# Antibody Fv variants against thiamine biosynthesis protein ThiS

Target, ThiS: MKLKLNGNDIDVKAKTIEELLKELDINPQRVVVEVNLEIIKRDRFADYKIKEGDSIEIVNFVGGG

Starting Fv, numbered sequentially along VH and along VL: VH: QVQLVQSGAEVKKPGASVKVSCKASGYTFEPYLMNWMRQAPGQGLEWMGWITTSEGETKYADKFQGRVTFTLDTSISTAYMELSRLRSDDTAVYYCARQKSLFMPFDYWGQGTLVTVSS VL: DVVMTQSPLSLPVTLGQPASISCRSSQSLLYKDGDTRLHWYLQKPGQSPQLLIYKASNRFSGVPDRFSGSGSGTDFTLKISRVEAEDVGVYYCMQALEFPFTFGQGTKLEIK

Predicted structure:
Amino acid sequence: MKLKLNGNDIDVKAKTIEELLKELDINPQRVVVEVNLEIIKRDRFADYKIKEGDSIEIVNFVGGG
Amino acid sequence: QVQLVQSGAEVKKPGASVKVSCKASGYTFEPYLMNWMRQAPGQGLEWMGWITTSEGETKYADKFQGRVTFTLDTSISTAYMELSRLRSDDTAVYYCARQKSLFMPFDYWGQGTLVTVSS
Amino acid sequence: DVVMTQSPLSLPVTLGQPASISCRSSQSLLYKDGDTRLHWYLQKPGQSPQLLIYKASNRFSGVPDRFSGSGSGTDFTLKISRVEAEDVGVYYCMQALEFPFTFGQGTKLEIK
């Protein structure tokens, strides 16, 4: 599916936030995830279904941005 | 209606710590971020970092990393900023400010808390 | 860090006349989604800052329409079409493109 990730168009196989973070090799404990201007709690990462055309911001809160 | 009320002015000695509170009212606390800024006397604004109210995740500006800690008590809609190992150049007014999402502006600000560090 | 440079730093203006404040960034503030991540705040004497303009050109709720923002890329302008006494204070631009968020030095608007 096609998404906007940090402002860039990407194509991913992931269907949830958790799967997306795995596909990108991102530690879920180190990031804040925002979907369509809504911050998603970490306990929802496994259940949150991402959709074609979603705008996703992944921000590392540990280390450089 | 949206209101951020900060704790009162503090006078501290070098080497001490200070903890400033910011109590929010008039909106649902959890979906927003809280940001902290400071302003030294006669100077401009400086961003210190943010905390997510949903998870308590923090991002600190590098110059404060290791000295600043942001915390929350969501049961009373309150954010806290603690700055340790105070120096005289930490004398400033400290502000909390609400942020709707990660790159949106700071739409409402607390009244400010003067922290004076005298040597 | 993104450096934000304001000019002028001091702006004496005759009541009822226009005012213009410039803000320049060391890199483009245009995000790839088309948004410009630049915001303007006013700090009136003895008060905390208040939001005026967000994303370069959008007036925040309750801000009078005599305030307008424009610009793109690295060059931004805040304009006041007719300065009123209540507009006195220090105006700050802030970039929200990348961390740390950074402010301009401020422009002090005074009635002369």
């Amino acid at each position: 599916m096609k998404l906007k990730l940090n402002g860039n168009d990407i194509d991913v196989k992931a269907k949830t936030i958790e799967e997306l973070l795995k596909e990108l090799d991102i530690n879920p404990q180190r990031v804040v995830v925002e979907v369509n201007l809504e911050i998603i709690k970490r306990d929802r990462f496994a259940d949150y279904k991402i959709k074609e055309g979603d705008s996703i911001e992944i921000v590392n809160f540990v280390g450089g941005g | 209606q949206v209101q951020l009320v900060q704790s009162g002015a503090e006078v501290k000695k070098p080497g001490a710590s200070v903890k400033v509170s910011c109590k929010a009212s008039g909106y649902t606390f959890e979906p927003y971020l809280m940001n902290w800024m400071r302003q030294a006397p006669g100077q401009g604004l400086e961003w210190m970092g943010w905390i997510t109210t949903s998870e308590g995740e923090t991002k600190y500006a590098d110059k404060f990393q290791g000295r600043v800690t942001f915390t929350l008590d969501t049961s009373i809609s309150t954010a806290y900023m603690e700055l340790s190992r105070l120096r005289s150049d930490d004398t400033a007014v400290y502000y909390c400010a609400r942020q709707k999402s990660l790159f949106m502006p700071f739409d409402y600000w607390g009244q400010g808390t003067l922290v004076t560090v005298s040597s | 860090d993104v450096v934000m440079t304001q000019s002028p730093l001091s702006l004496p203006v005759t009541l009822g006349q226009p005012a213009s404040i410039s803000c320049r960034s060391s890199q483009s503030l245009l995000y790839k989604d088309g948004d410009t991540r630049l915001h303007w705040y006013l700090q009136k004497p003895g008060q905390s800052p208040q939001l005026l303009i967000y994303k370069a050109s959008n007036r925040f709720s309750g801000v009078p329409d005599r305030f307008s923002g424009s610009g793109s890329g690295t060059d931004f302008t805040l304009k006041i079409s007719r300065v009123e006494a209540e507009d006195v204070g220090v105006y700050y631009c802030m970039q929200a493109l990348e961390f740390p968020f950074t402010f301009g030095q401020g422009t002090k608007l005074e009635i002369k």

All structures and binding changes here are computed predictions, not lab measurements.

## Trial 1: VH p.Ser54Gly

VH Ser54, in CDR-H2, rests against target Lys41. The predicted effect of p.Ser54Gly on binding is neutral, so the starting Fv remains the running best. Glycine only grazes Lys41, which suggests that the serine contact contributes little.

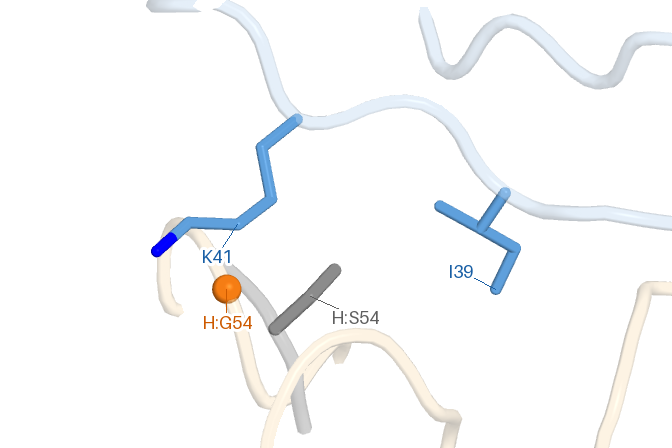
VH p.Ser54Gly, with the old side chain in gray, the new residue in orange and target Ile39 and Lys41 in blue. These views use one predicted model apiece and draw its polar contacts as dashes; the text follows the consensus of the predictions, so the two can differ.

## Trial 2: VH p.Lys59Glu

VH Lys59, in CDR-H2, lies against target Phe61. For this binder, p.Lys59Glu is predicted to hinder binding and is dropped. The variant has no reliable pose, but lysine's long aliphatic stem may suit the aromatic ring better than a shorter, acidic side chain does.

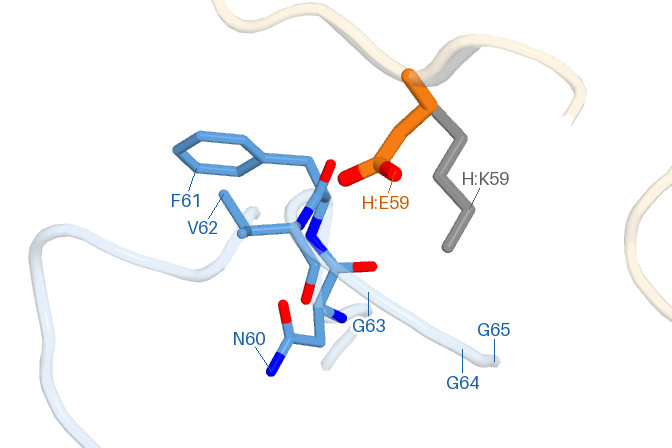
VH p.Lys59Glu laid onto the earlier pose, with target Asn60 through Gly65.

## Trial 3: VH p.Glu57Ile

VH Glu57, in CDR-H2, touches target Val32 and Phe61 and forms a salt bridge with target Arg42. In the modelled complex, the p.Glu57Ile variant binds far more favorably than the running best and replaces it.

Isoleucine packs against all three residues. The salt bridge goes, as does one between VH Glu30 and target Lys41. A branched hydrocarbon probably suits this largely nonpolar patch because it avoids the cost of stripping water from a carboxylate.

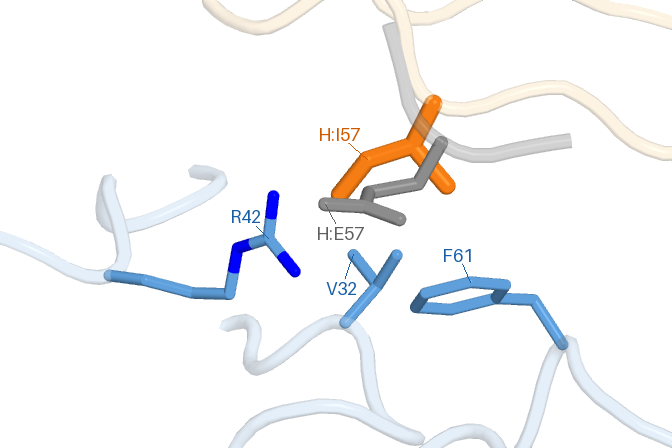
VH p.Glu57Ile with target Val32, Arg42 and Phe61.

## Trial 4: VL p.Lys32Ser

VL Lys32, in CDR-L1, contacts target Gly7. In silico, p.Lys32Ser should not appreciably alter affinity, and it is not kept. Serine still touches Gly7 and hydrogen-bonds to the backbone of target Asn6, a bond that may merely replace one to water.

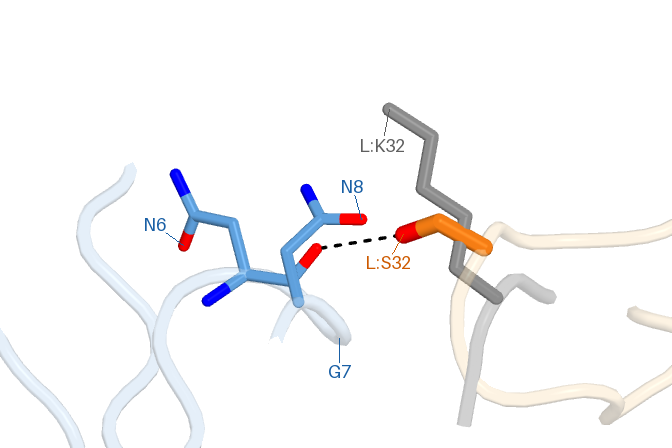
VL p.Lys32Ser with target Asn6, Gly7 and Asn8.

## Trial 5: VH p.Glu55Tyr

VH Glu55, in CDR-H2, lies against target Lys41 and Arg42, pairing with the charge of Arg42 and hydrogen-bonding to its backbone. What p.Glu55Tyr does, basically, is sharply reduce predicted binding, so glutamate stays. No dependable pose emerges. A bulky, neutral ring is probably a poor substitute for a carboxylate beside these basic residues.

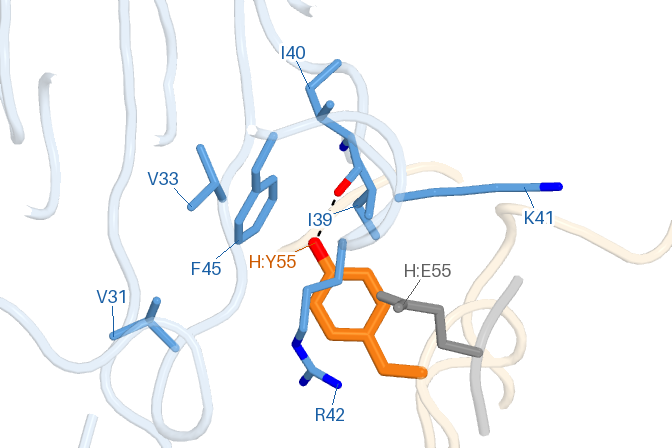
VH p.Glu55Tyr with nearby target residues including Ile39, Ile40, Lys41 and Arg42.

## Trial 6: VH p.Ser54Tyr + VH p.Leu102Tyr + VL p.Tyr31Arg

VH Ser54 touches target Lys41. VH Leu102, in CDR-H3, contacts target Val32, Glu34 and Val59, with a backbone hydrogen bond to Glu34. VL Tyr31, in CDR-L1, covers target Asn6, Gly7 and Glu57, hydrogen-bonding to Glu57 and the Asn6 backbone. Honestly, the triple mutant looks like an improvement in predicted binding, and it becomes the running best.

Both new tyrosines keep the old contacts and also reach target Ile39, while VL Arg31 forms a salt bridge with target Glu57. Elsewhere, VH Ser101 gains a hydrogen bond to target Glu34, and VH Glu55 loses its salt bridge. The new charge pair or the added packing could be responsible, and this trial alone cannot separate them.

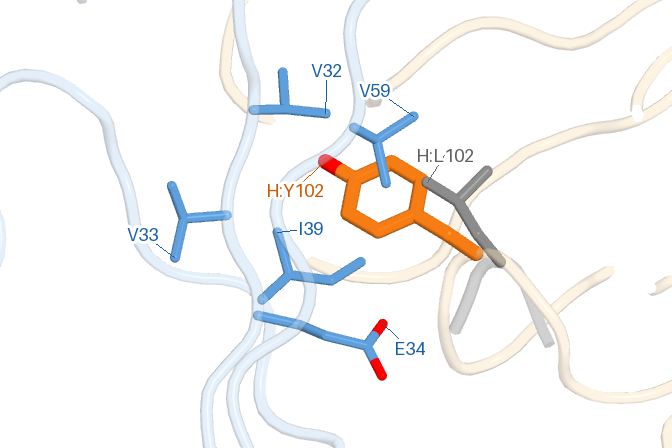
VH p.Leu102Tyr with target Val32, Val33, Glu34, Ile39 and Val59.

## Trial 7: VH p.Glu55Gln + VH p.Met104Tyr + VL p.Asp33Gln

VH Glu55 still hydrogen-bonds to the backbone of target Arg42, and VH Met104, in CDR-H3, grazes target Leu37. VL Asp33, in CDR-L1, touches target Lys4 and Gly7, close to the like charge of target Glu57. Evaluated computationally for their effect on binding, these edits are strongly unfavorable, and none is kept. The pose is uncertain. Either lost carboxylate could matter, as could crowding by the tyrosine.

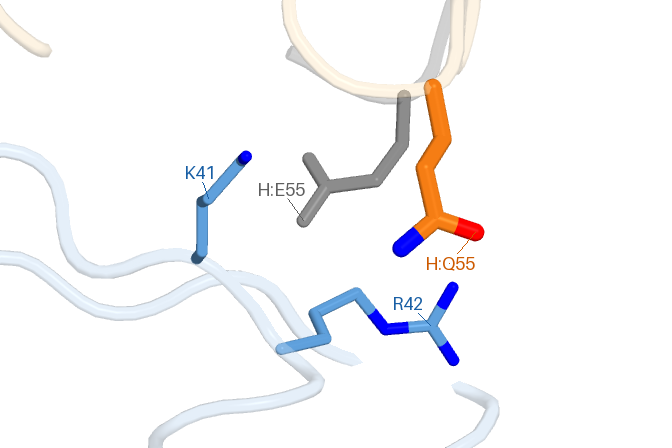
VH p.Glu55Gln laid onto the earlier pose, with target Lys41 and Arg42.

## Trial 8: VH p.Ser101Ala + VL p.Arg31Tyr

VH Ser101, in CDR-H3, hydrogen-bonds to target Glu34, and VL Arg31 pairs with target Glu57. For this binder, the two edits are expected to hinder binding severely and are dropped. The complex cannot be modelled with confidence. Losing a hydroxyl and a positive charge that each face a target glutamate is a plausible cause, though their shares are unknown.

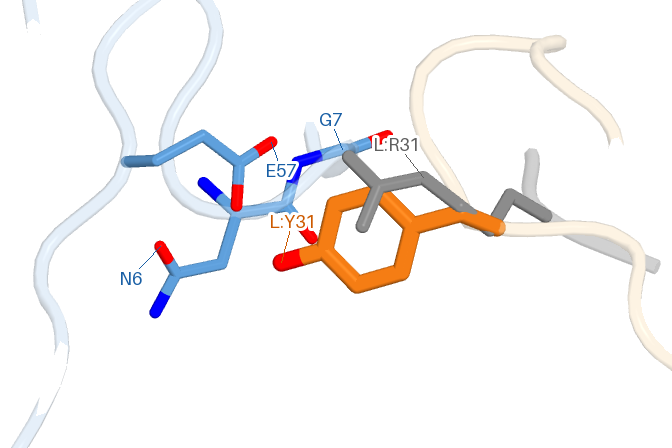
VL p.Arg31Tyr laid onto the earlier pose, with target Asn6, Gly7 and Glu57.

## Trial 9: VH p.Ile57Thr + VH p.Lys100Tyr

VH Ile57 sits against target Val32, Arg42 and Phe61, while VH Lys100, in CDR-H3, just reaches target Ile39. In simulations of the complex, this variant binds far less favorably than the running best and is set aside. Its contacts are unresolved. The smaller, more polar threonine may cover the nonpolar patch poorly, but the tyrosine could also be at fault.

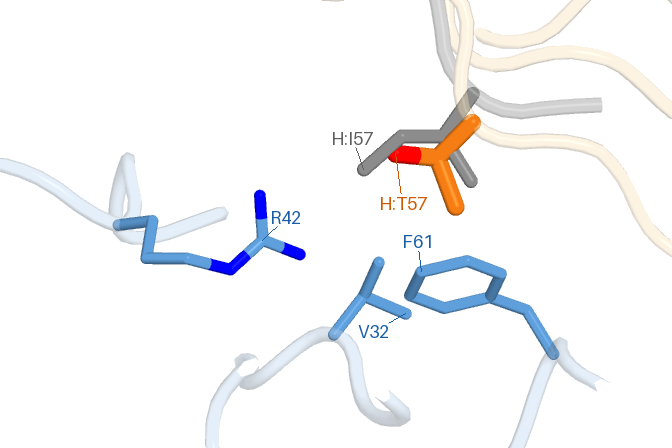
VH p.Ile57Thr with target Val32, Arg42 and Phe61.

## Trial 10: VH p.Pro31Lys + VL p.Arg31Asn

VH Pro31, in CDR-H1, brushes target Ile39, and VL Arg31 bridges to target Glu57. In silico, these edits should greatly lower affinity, so neither is carried forward. There is no trustworthy pose. Short, neutral asparagine cannot replace the salt bridge, and removing proline may also loosen CDR-H1.

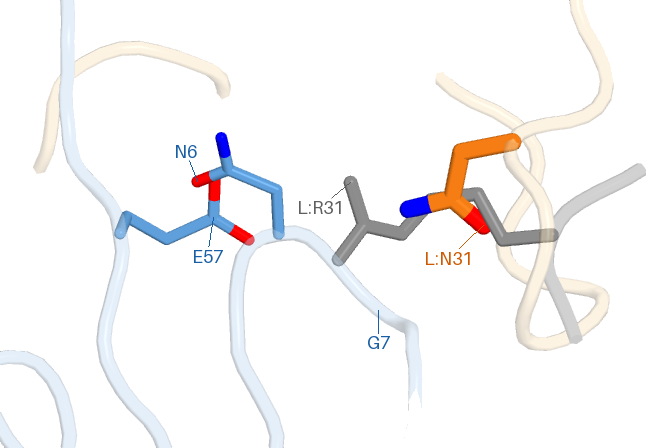
VL p.Arg31Asn with target Asn6, Gly7 and Glu57.

## Trial 11: VH p.Ile57Leu + VL p.Arg31Asn

VH Ile57 contacts target Val32, Arg42 and Phe61, and VL Arg31 pairs with target Glu57. What this combination does is cut predicted binding steeply, and it is discarded. No reliable pose is found. The edit shared with trial 10 casts suspicion on the lost salt bridge, although leucine's different branching may also fit less well.

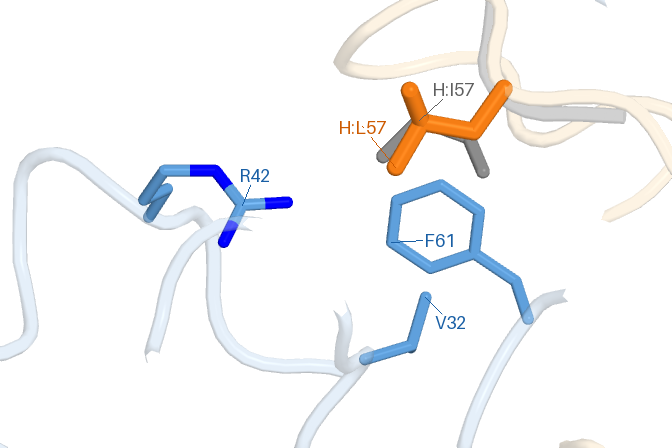
VH p.Ile57Leu with target Val32, Arg42 and Phe61.

## Trial 12: VH p.Lys100Phe + VL p.Arg37Leu + VL p.Lys55Trp

VL Arg37, in CDR-L1, also forms a salt bridge with target Glu57. VH Lys100 skims target Ile39, and VL Lys55, in CDR-L2, skims target Leu37. Honestly, this mutant looks like a large step backward in the predictions, and the running best stands. Its placement on the target is uncertain. The lost salt bridge is a likely contributor, but the two new aromatic rings may also be hard to accommodate.

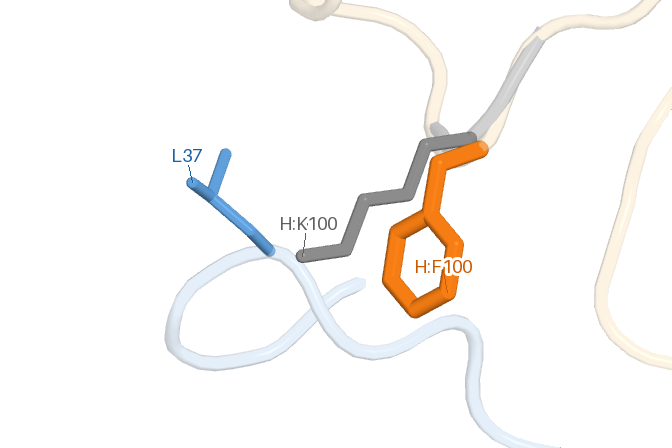
VH p.Lys100Phe laid onto the earlier pose, with target Leu37.

## Trial 13: VH p.Tyr54Ser

VH Tyr54 lies against target Ile39 and Lys41. For the return to serine, the computed call on binding is neutral, so the running best keeps tyrosine. Serine touches only Lys41, but VH Glu55 regains its Lys41 contact and its salt bridge with target Arg42. These changes may offset each other, and Tyr54 appears unnecessary for the gain in trial 6.

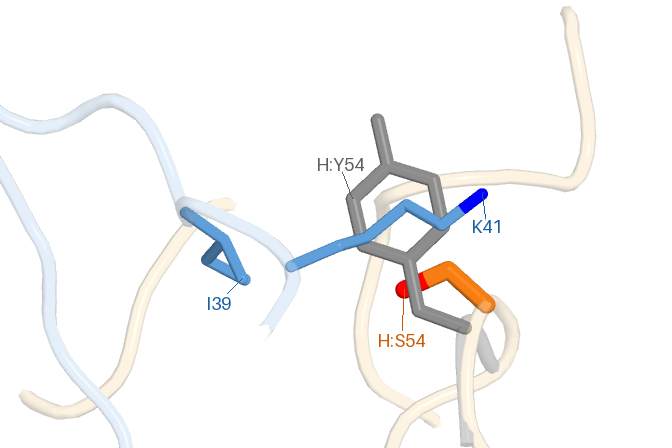
VH p.Tyr54Ser with target Ile39 and Lys41.

## Trial 14: VH p.Ser101Arg

VH Ser101 hydrogen-bonds to target Glu34. For this binder, p.Ser101Arg is predicted to hinder binding greatly and is not kept. Arginine spreads over target Glu34, Leu37 and Ile39 and hydrogen-bonds to the Leu37 backbone. Meanwhile, VH Leu33, VH Phe103 and VL Asp33 lose contact with target Ile39, Glu57 and Lys4, respectively. The long side chain seems to make its contacts at the expense of the wider fit.

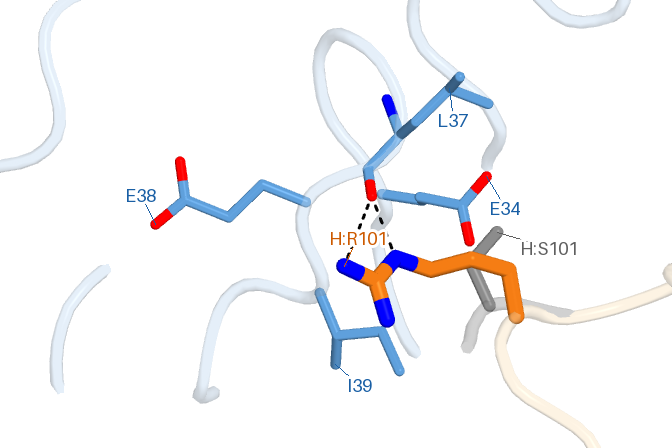
VH p.Ser101Arg with target Glu34, Leu37, Glu38 and Ile39.

## Trial 15: VH p.Tyr54Ser + VH p.Tyr102Leu

VH Tyr54 touches target Ile39 and Lys41, and VH Tyr102 touches target Val32, Glu34, Ile39 and Val59. In the modelled complex, this double reversion binds more favorably than the running best and takes its place.

Both positions give up Ile39 and keep their other contacts. VH Glu55 recovers its salt bridge with target Arg42, while VH Ser101 loses its hydrogen bond. Since p.Tyr54Ser alone is neutral, leucine probably supplies the gain, perhaps by fitting the two valines better. The variant differs from the trial 3 design only by VL p.Tyr31Arg, which points to that edit as the useful part of trial 6.

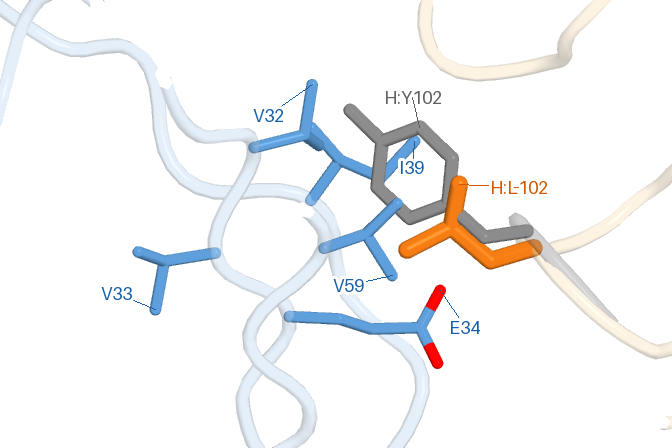
VH p.Tyr102Leu with target Val32, Val33, Glu34, Ile39 and Val59.

## Trial 16: VH p.Ser101Thr + VL p.Arg31Asn + VL p.Asp33Asn

VH Ser101 now rests on target Leu37, VL Arg31 pairs with target Glu57, and VL Asp33 touches target Gly7. In silico, these edits should lower affinity substantially, and all are dropped.

Threonine touches Leu37 and hydrogen-bonds to target Glu34, VL Asn33 contacts target Lys4, and VL Asn31 scarcely reaches Gly7 or Glu57. The missing salt bridge is again a likely cause, though it is not isolated here.

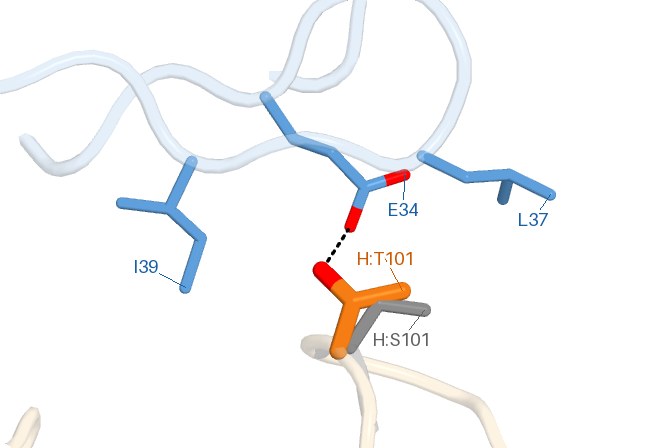
VH p.Ser101Thr with target Glu34, Leu37 and Ile39.

## Trial 17: VL p.Lys32Ser

In the running best, VL Lys32 makes only glancing contact with target Gly7 and Asn8. What p.Lys32Ser does, basically, is leave predicted binding as it was, so lysine stays. Serine hydrogen-bonds to Asn8 and the Gly7 backbone. As in trial 4, extra hydrogen bonds here seem to add little.

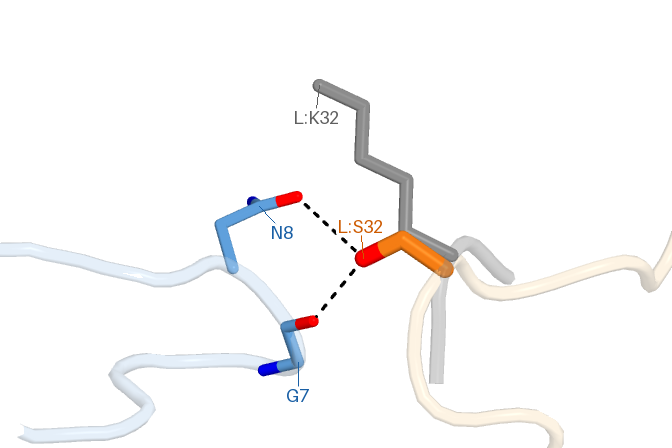
VL p.Lys32Ser with target Gly7 and Asn8.

## Trial 18: VL p.Asp33Asn

VL Asp33 lies against target Gly7, near the negative charge of target Glu57. The p.Asp33Asn mutant looks like a step backward in predicted binding and is not kept.

Asparagine hardly reaches Gly7, and VH Phe103 loses contact with target Glu57, although VL Arg31 gains a hydrogen bond to the backbone of target Asn6. The contacts do not clearly explain why removing an apparent repulsion is unfavorable. Aspartate may help organize its own basic loop.

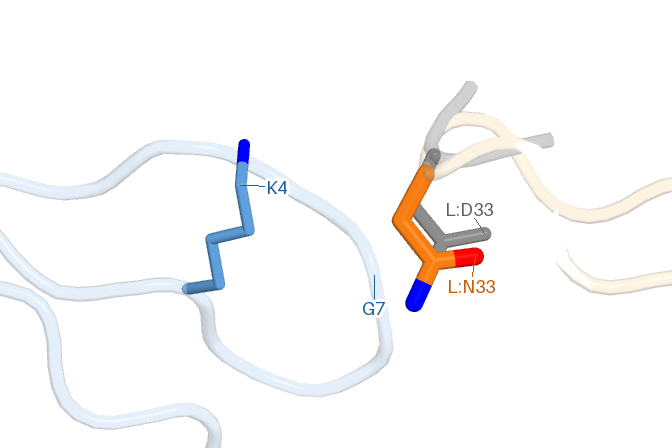
VL p.Asp33Asn with target Lys4 and Gly7.

## Final design: VH p.Glu57Ile + VL p.Tyr31Arg

The overall best is the trial 15 variant. Its interface is modelled with confidence, and it is predicted to bind far better than the starting Fv.

Final Fv: VH: QVQLVQSGAEVKKPGASVKVSCKASGYTFEPYLMNWMRQAPGQGLEWMGWITTSEGITKYADKFQGRVTFTLDTSISTAYMELSRLRSDDTAVYYCARQKSLFMPFDYWGQGTLVTVSS VL: DVVMTQSPLSLPVTLGQPASISCRSSQSLLRKDGDTRLHWYLQKPGQSPQLLIYKASNRFSGVPDRFSGSGSGTDFTLKISRVEAEDVGVYYCMQALEFPFTFGQGTKLEIK

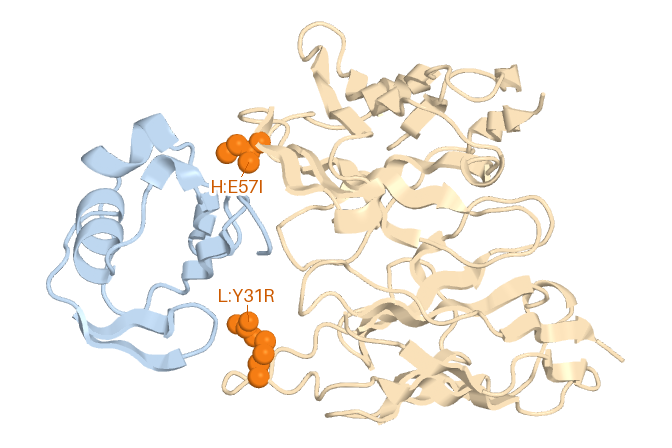
The whole final complex, with ThiS in pale blue, the Fv in pale orange and the side chains that differ from the start as orange spheres.

## What ThiS wants from a binder

The predictions favor aliphatic side chains against the nonpolar surface formed by target Val32, Val59 and Phe61: isoleucine at VH 57 and leucine at VH 102. VH Trp50, VH Phe103 and VL Phe99 also pack there, though no trial tests them.

Around that surface, they favor complementary charge. Arginine at VL 31 pairs with target Glu57, as does VL Arg37, whose support comes only from a combined trial. Glutamate at VH 55 suits target Lys41 and Arg42. VH Lys59, VL Asp33 and the small serine at VH 101 are also worth keeping, whereas VH 54 and VL 32 tolerate the substitutions tried.

The predictions argue against a carboxylate at VH 57 or VH 59, tyrosine at VH 55, a long side chain such as arginine at VH 101, and removal of the positive charges facing target Glu57. Added contacts alone are a poor guide, since several variants gain hydrogen bonds or packing with no gain in predicted binding.